Side-chain swaps in an antibody against a DUF3168 protein

The target was a DUF3168 domain-containing protein from Burkholderiales: MTLIESLQAVLQPLATGGSWYQVNTTEPAVTPYIVFARIPSPANVTLLGPSNLQNTRLQIDAYSRSVQELIALGDSIEAAMAAAGFTNVPLTQRDMYEPDTKLHRTSYEYSVWSTN

The starting antibody Fv, with its heavy and light chains each numbered sequentially, was: VH: QVQLVQSGGEVKKPGASVKVSCKASGYLFLLYAISWVRQAPGQGLEWMGWILPIIGYTNYEQKFQGRVTMTTDTSTGTAYMELRSLTSDDTAVYYCARRYVEDGEPTARAILGVWGQGTTVTVSS VL: DIQLTQSPDSLAVSLGERATINCKSSQSLFLKAFNKNALAWYQQKPGQPPKLLIYWASNRASGVPDRFSGSGSGTDFTLTISSLQAEDVAVYYCQQAYGSTATFGGGTKVDIK

Here is the predicted structure of the unmutated complex.
Amino acid sequence: MTLIESLQAVLQPLATGGSWYQVNTTEPAVTPYIVFARIPSPANVTLLGPSNLQNTRLQIDAYSRSVQELIALGDSIEAAMAAAGFTNVPLTQRDMYEPDTKLHRTSYEYSVWSTN
Amino acid sequence: QVQLVQSGGEVKKPGASVKVSCKASGYLFLLYAISWVRQAPGQGLEWMGWILPIIGYTNYEQKFQGRVTMTTDTSTGTAYMELRSLTSDDTAVYYCARRYVEDGEPTARAILGVWGQGTTVTVSS
Amino acid sequence: DIQLTQSPDSLAVSLGERATINCKSSQSLFLKAFNKNALAWYQQKPGQPPKLLIYWASNRASGVPDRFSGSGSGTDFTLTISSLQAEDVAVYYCQQAYGSTATFGGGTKVDIK
Repeated sequence: MTLIESLQAVLQPLATGGSWYQVNTTEPAVTPYIVFARIPSPANVTLLGPSNLQNTRLQIDAYSRSVQELIALGDSIEAAMAAAGFTNVPLTQRDMYEPDTKLHRTSYEYSVWSTN
Repeated sequence: QVQLVQSGGEVKKPGASVKVSCKASGYLFLLYAISWVRQAPGQGLEWMGWILPIIGYTNYEQKFQGRVTMTTDTSTGTAYMELRSLTSDDTAVYYCARRYVEDGEPTARAILGVWGQGTTVTVSS
Repeated sequence: DIQLTQSPDSLAVSLGERATINCKSSQSLFLKAFNKNALAWYQQKPGQPPKLLIYWASNRASGVPDRFSGSGSGTDFTLTISSLQAEDVAVYYCQQAYGSTATFGGGTKVDIK
């Protein structure tokens, strides 16, 4: 199972609208929902050790019309990532509001490691 | 084989600090969290926190915030737990333990599959 | 925040008979992402570190004999030793692993009657 497949499996059940890889221009009709994507790493480098150790920087965006629902979804994302089979560390969190769609968004950044 | 080998027992006076080491072998040290768990004589298990070696990310149990520091030396594959301002209530066996891993199966980070032999710390006047 | 209550505190069971240990959580341990409950069981013999028996409430860890089984969901969990053997005399702990912290139950001592 690829890293993206593993992420999809972990995130999909957390939101009624599901989770979507790299879909940021076609929004699901049902909220809450999650969008995730790989983002550029400032140092696309193995930090310590073997050359087959890879780091992936992830952005996980949660969307909802309800701030309370979004907070609860965020807690679920953190619990799921803590239990995932792949090594990961939360980095940053930003809260935003999308005026065009009237959706609240919380953007999570994770660092994820795997071996080839 | 995956192994965690801890430093030897120590006797300390109240107010001192102790630093327990945990040498890991047989696996890729950077990728797996190390938890520290203690057990006072005749008592149950008490989780103290964990460290993820790859970037030194720590999560401490609230009771120990401000008194505990967990670190790693990634070049030797060794985890450390330092507990400061010791009292007699800190007399215990201290364990390091690694996250349980089952081939490709997700497991919770705090599930502990490999344990060190324990380090007895005695705090007495 | 999450408290675990084990019962009984101690248990005496005849060799070959069933031993049952309960663990109750102050909140649900169900993780939707995995369709699993984040609860583990450990065995500890005197002078030894704990040994993992069960993870995900019902999955046996590698090398654990078939007589050990876990069950339950949500807040109520059970460890069962189907046919108690002499080497099973130990203290048993449940542990929650929901999220980024952990909590152990108070332990249940199992002895031969």

All structures and binding effects described here were computed, and none was tested by experiment.

The first mutant combined heavy R99->K with light Y98->D, and predicted binding was greatly reduced. In the starting design, heavy R99 in CDR-H3 hydrogen-bonded to the backbone of target A84, while light Y98 in CDR-L3 rested against target A79. The mutant could not be placed reliably on the target, so its contacts were unknown. A shorter basic side chain or a charge beside alanine could each have been responsible.

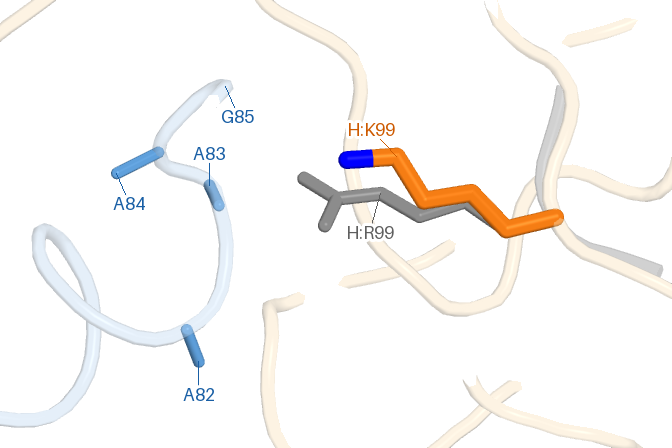
Heavy R99->K is shown near target A82, A83, A84 and G85, with the old side chain gray, the new one orange and target residues blue. In every panel, a dashed line is a polar contact in that particular model; the description keeps to bonds found in a majority of the models.

Heavy R109->K, also in CDR-H3, was predicted to be harmless but brought no gain. Lysine kept the backbone-to-backbone hydrogen bond with target A82 and the bond to the backbone of target N88. Packing against target A82 was lost, perhaps offset by heavy A108 settling against target A83. The starting design remained the current lead.

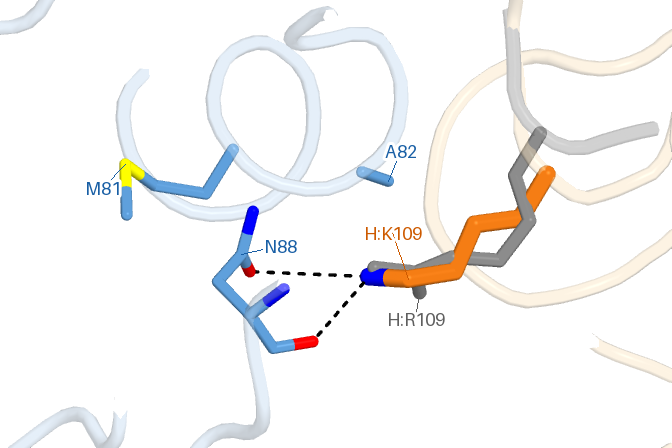
Heavy R109->K is shown beside target M81, A82 and N88.

The neighboring swap, heavy A108->G, was computed to be favorable. Alanine and glycine both only grazed target A82 and A83, so the contacts did not explain the gain. Glycine allows backbone angles that other residues resist, which may have eased the shape of CDR-H3. This mutant became the current lead.

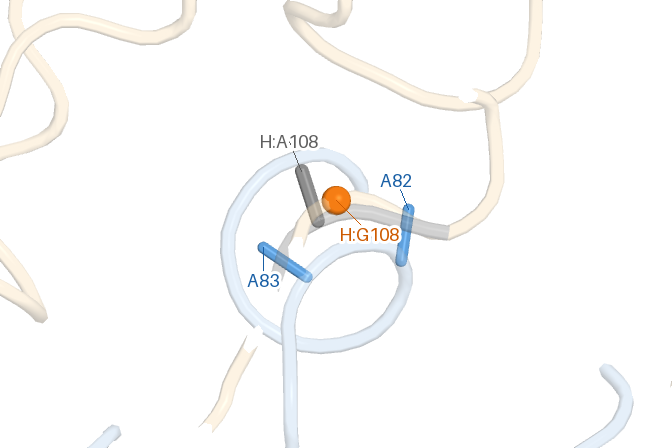
Heavy A108->G is shown with target A82 and A83.

Pairing heavy R99->V with light L31->I was predicted to be very harmful. Valine could not supply arginine's side-chain hydrogen bond to target A84, and isoleucine changed the shape of a CDR-L1 residue that lay against target A79. No dependable model of the complex emerged, and the swaps could not be judged separately. Neither was kept.

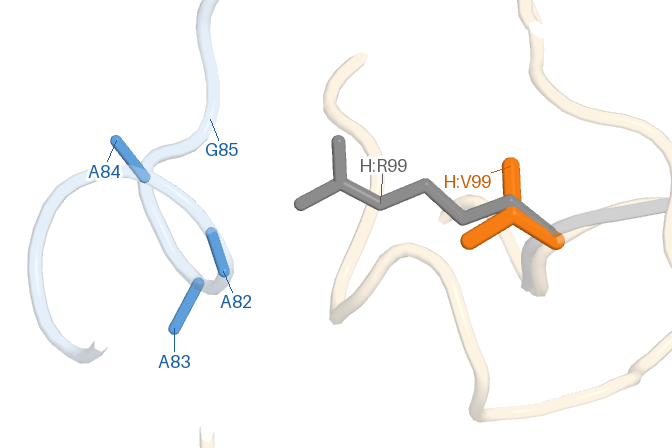
Heavy R99->V is overlaid on the earlier design's pose near target A82, A83, A84 and G85.

With heavy I55->E and heavy T107->S, predicted binding improved. Heavy I55 in CDR-H2 had made nonpolar contact with target V89 and W113. Glutamate still leaned on target W113 and added hydrogen bonds to target S111 and W113, a plausible benefit because serine's hydroxyl and tryptophan's ring NH can both donate to a carboxylate. In CDR-H3, heavy position 107 made only glancing contact before and after, while elsewhere heavy L31 gained packing against target T87. Neither swap was tested alone, and both passed into the current lead.

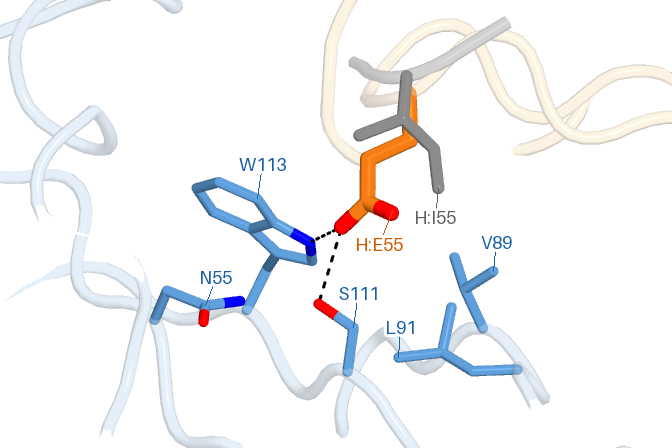
Heavy I55->E is shown among target N55, V89, L91, S111 and W113.

Heavy R109->H left predicted binding essentially unchanged. Histidine preserved the backbone hydrogen bond and packing with target A82 but gave up arginine's hydrogen bonds to target N88. Those bonds therefore seemed dispensable, and the hold on target A82, shared by arginine, lysine and histidine, may have mattered more. The current lead retained arginine.

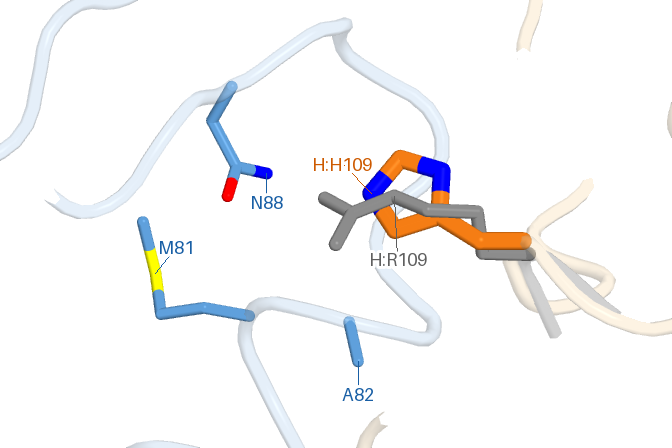
Heavy R109->H is shown beside target M81, A82 and N88.

The next mutant carried heavy R99->D and the reversion heavy S107->T, and was computed to be strongly unfavorable. It had no trustworthy binding pose. Heavy S107 had merely brushed target A83, whereas heavy R99 had bonded to the backbone of target A84. Aspartate cannot donate a side-chain hydrogen bond to a backbone carbonyl, making it the likelier cause, though this was not isolated. Both swaps were discarded.

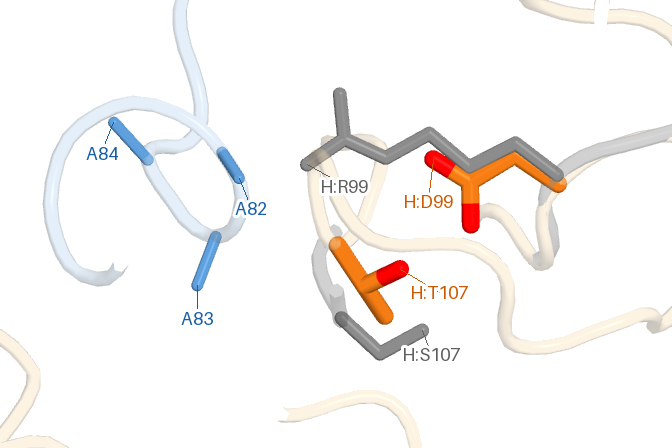
Heavy R99->D and heavy S107->T are overlaid on the earlier design's pose near target A82, A83 and A84.

Heavy L31->R, in CDR-H1, sharply reduced predicted binding. Leucine had nestled against target L53 and T87 and made a backbone hydrogen bond to the latter. Arginine kept the bond but lost the packing, which suggested that this site needed a compact nonpolar side chain and was poorly served by a long, charged one. Leucine stayed.

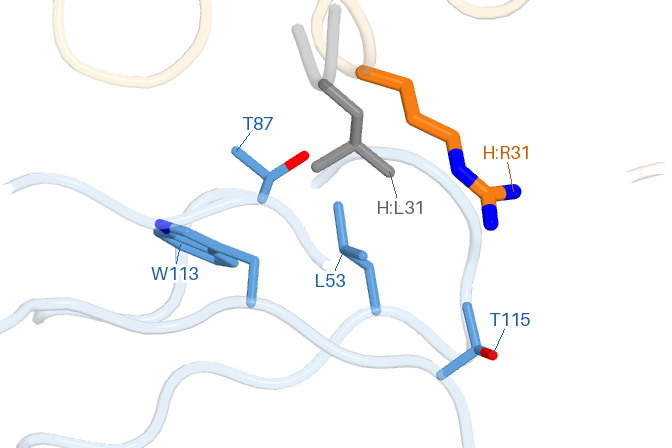
Heavy L31->R is shown with target L53, T87, W113 and T115.

Heavy Y32->N together with heavy R109->H was predicted to be helpful. Histidine again packed against and hydrogen-bonded to target A82 without bonding to target N88. Heavy position 32, in CDR-H1, had no lasting target contact as either residue, but other contacts shifted. Heavy R99 exchanged its bond to target A84 for bonds to the target's G85 backbone and T87, and heavy L31 moved its packing from target T87 to W113. Since the histidine swap alone had been neutral in the same background, the gain appeared to require heavy N32, perhaps acting indirectly or in concert with histidine. Both swaps entered the current lead.

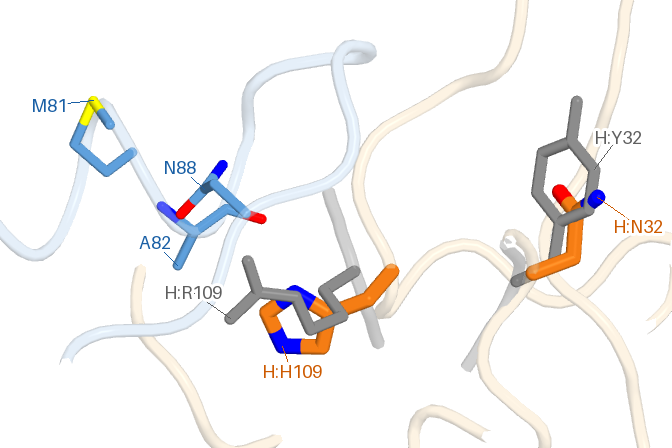
Heavy R109->H and heavy Y32->N are shown with target M81, A82 and N88.

Light F34->P with light Y98->F was computed to be highly unfavorable. The ring of light F34 in CDR-L1 had covered target V10, A80, A83 and A84. Proline made no sustained contact, and neighboring light A33 also lost touch with target A80. Light F98 still met target A79 as tyrosine had, so the uncovered nonpolar patch was the more probable explanation. The pair was dropped.

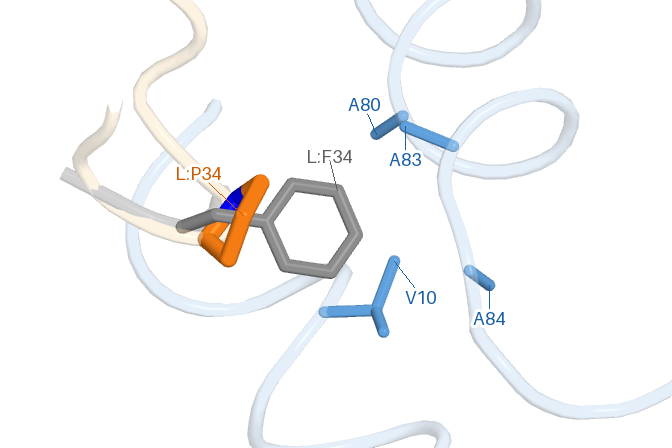
Light F34->P is shown against target V10, A80, A83 and A84.

When light L31->I was tried alone, predicted binding was reduced. Leucine had packed against target A79, whereas isoleucine only skimmed target A79, A80 and A83. The two are similarly hydrophobic, but isoleucine branches closer to the backbone and probably fitted this helix surface less well. A new contact between heavy P106 and target G85 did not make up the difference, and the current lead stood.

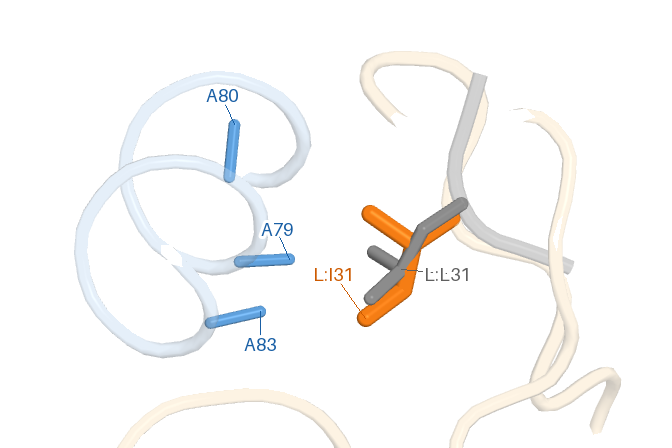
Light L31->I is shown next to target A79, A80 and A83.

The single swap heavy R99->L was predicted to be harmful. Arginine's hydrogen bonds to target G85 and T87 disappeared, and leucine found no stable contact in their place, although heavy L31 regained packing against target T87. The position seemed to need a long hydrogen-bond donor. The earlier lysine mutant hinted that positive charge alone might not suffice, although it carried a second swap. Arginine was retained.

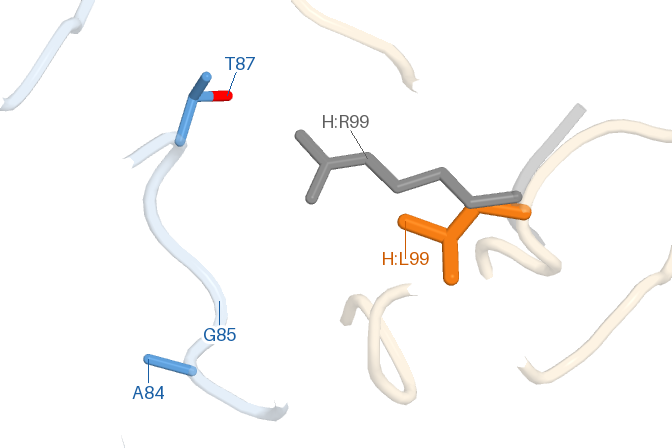
Heavy R99->L is shown near target A84, G85 and T87.

Combining heavy L52->Q with light F34->I greatly reduced predicted binding. Heavy L52 in CDR-H2 had pressed against target T87, while glutamine lay only loosely near target T87, N88 and V89. Light I34 kept just a faint contact with target A83 from the patch that phenylalanine had covered. Either loss of nonpolar packing could have contributed, and new contacts from heavy L31 to target T87 and heavy P106 to target G85 did not compensate. Neither swap was adopted.

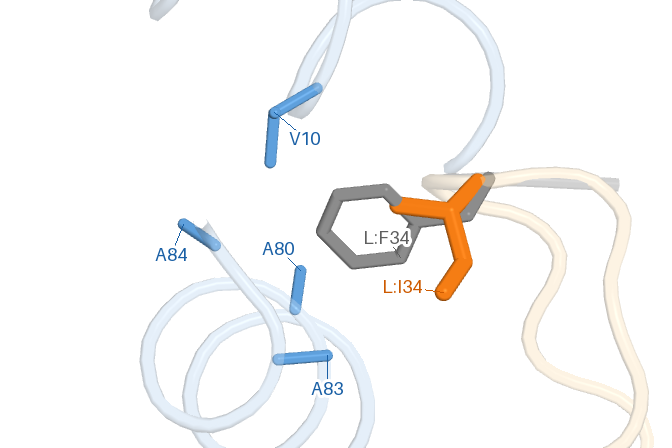
Light F34->I is shown against target V10, A80, A83 and A84.

A mutant with heavy L28->E and heavy L52->H was computed to be very unfavorable. In CDR-H1, glutamate lost the contact that leucine had made with target P50. Histidine kept the packing against target T87 and extended it to target V89. Elsewhere, heavy L31 gained packing against target T87, while heavy E55 lost its packing against target W113. The lost nonpolar contacts offered a reasonable explanation, but the cost could not be assigned to one swap. The current lead was kept.

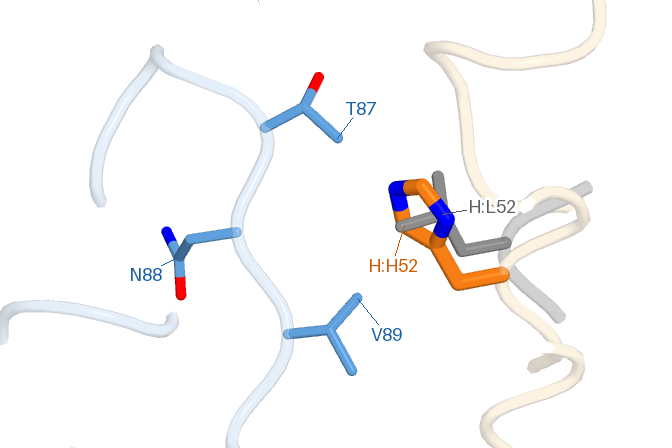
Heavy L52->H is shown beside target T87, N88 and V89.

The best design overall carried heavy Y32->N, I55->E, T107->S, A108->G and R109->H with the original light chain. Its predicted binding was greatly improved over the start, and its interface was modeled with confidence. Its sequence was: VH: QVQLVQSGGEVKKPGASVKVSCKASGYLFLLNAISWVRQAPGQGLEWMGWILPIEGYTNYEQKFQGRVTMTTDTSTGTAYMELRSLTSDDTAVYYCARRYVEDGEPSGHAILGVWGQGTTVTVSS VL: DIQLTQSPDSLAVSLGERATINCKSSQSLFLKAFNKNALAWYQQKPGQPPKLLIYWASNRASGVPDRFSGSGSGTDFTLTISSLQAEDVAVYYCQQAYGSTATFGGGTKVDIK

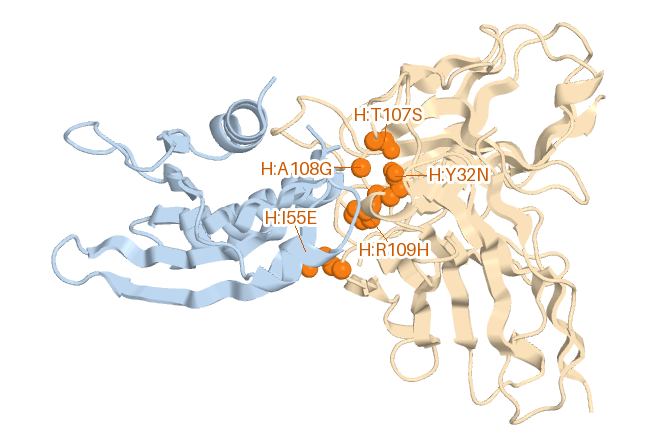
The whole final complex is shown with the target pale blue, the antibody pale orange and the side chains that differ from the start as orange spheres.

Taken together, the predictions favored well-fitted nonpolar side chains over the target's alanine-rich surface: an aromatic ring at light 34 across target V10, A80, A83 and A84, supported by light A33, and leucine at light 31 beside light Y98 on target A79. On the heavy chain they favored leucine at 31 against target L53 and W113. Heavy L28 and L52 supplied further packing on target P50 and T87, respectively, and heavy I54 and Y57, which were never varied, also lay against the target.

The favored polar contacts came from arginine at heavy 99, bonding to target G85 and T87, and probably glutamate at heavy 55, bonding to target S111 and W113. Glycine was preferred at heavy 108, as was asparagine at heavy 32 alongside heavy H109, while heavy 109 itself tolerated arginine, lysine or histidine. The predictions argued against replacing heavy R99, putting arginine at heavy 31 or isoleucine at light 31, and, on the evidence of paired swaps, removing the ring at light 34 or making heavy 28 and 52 polar.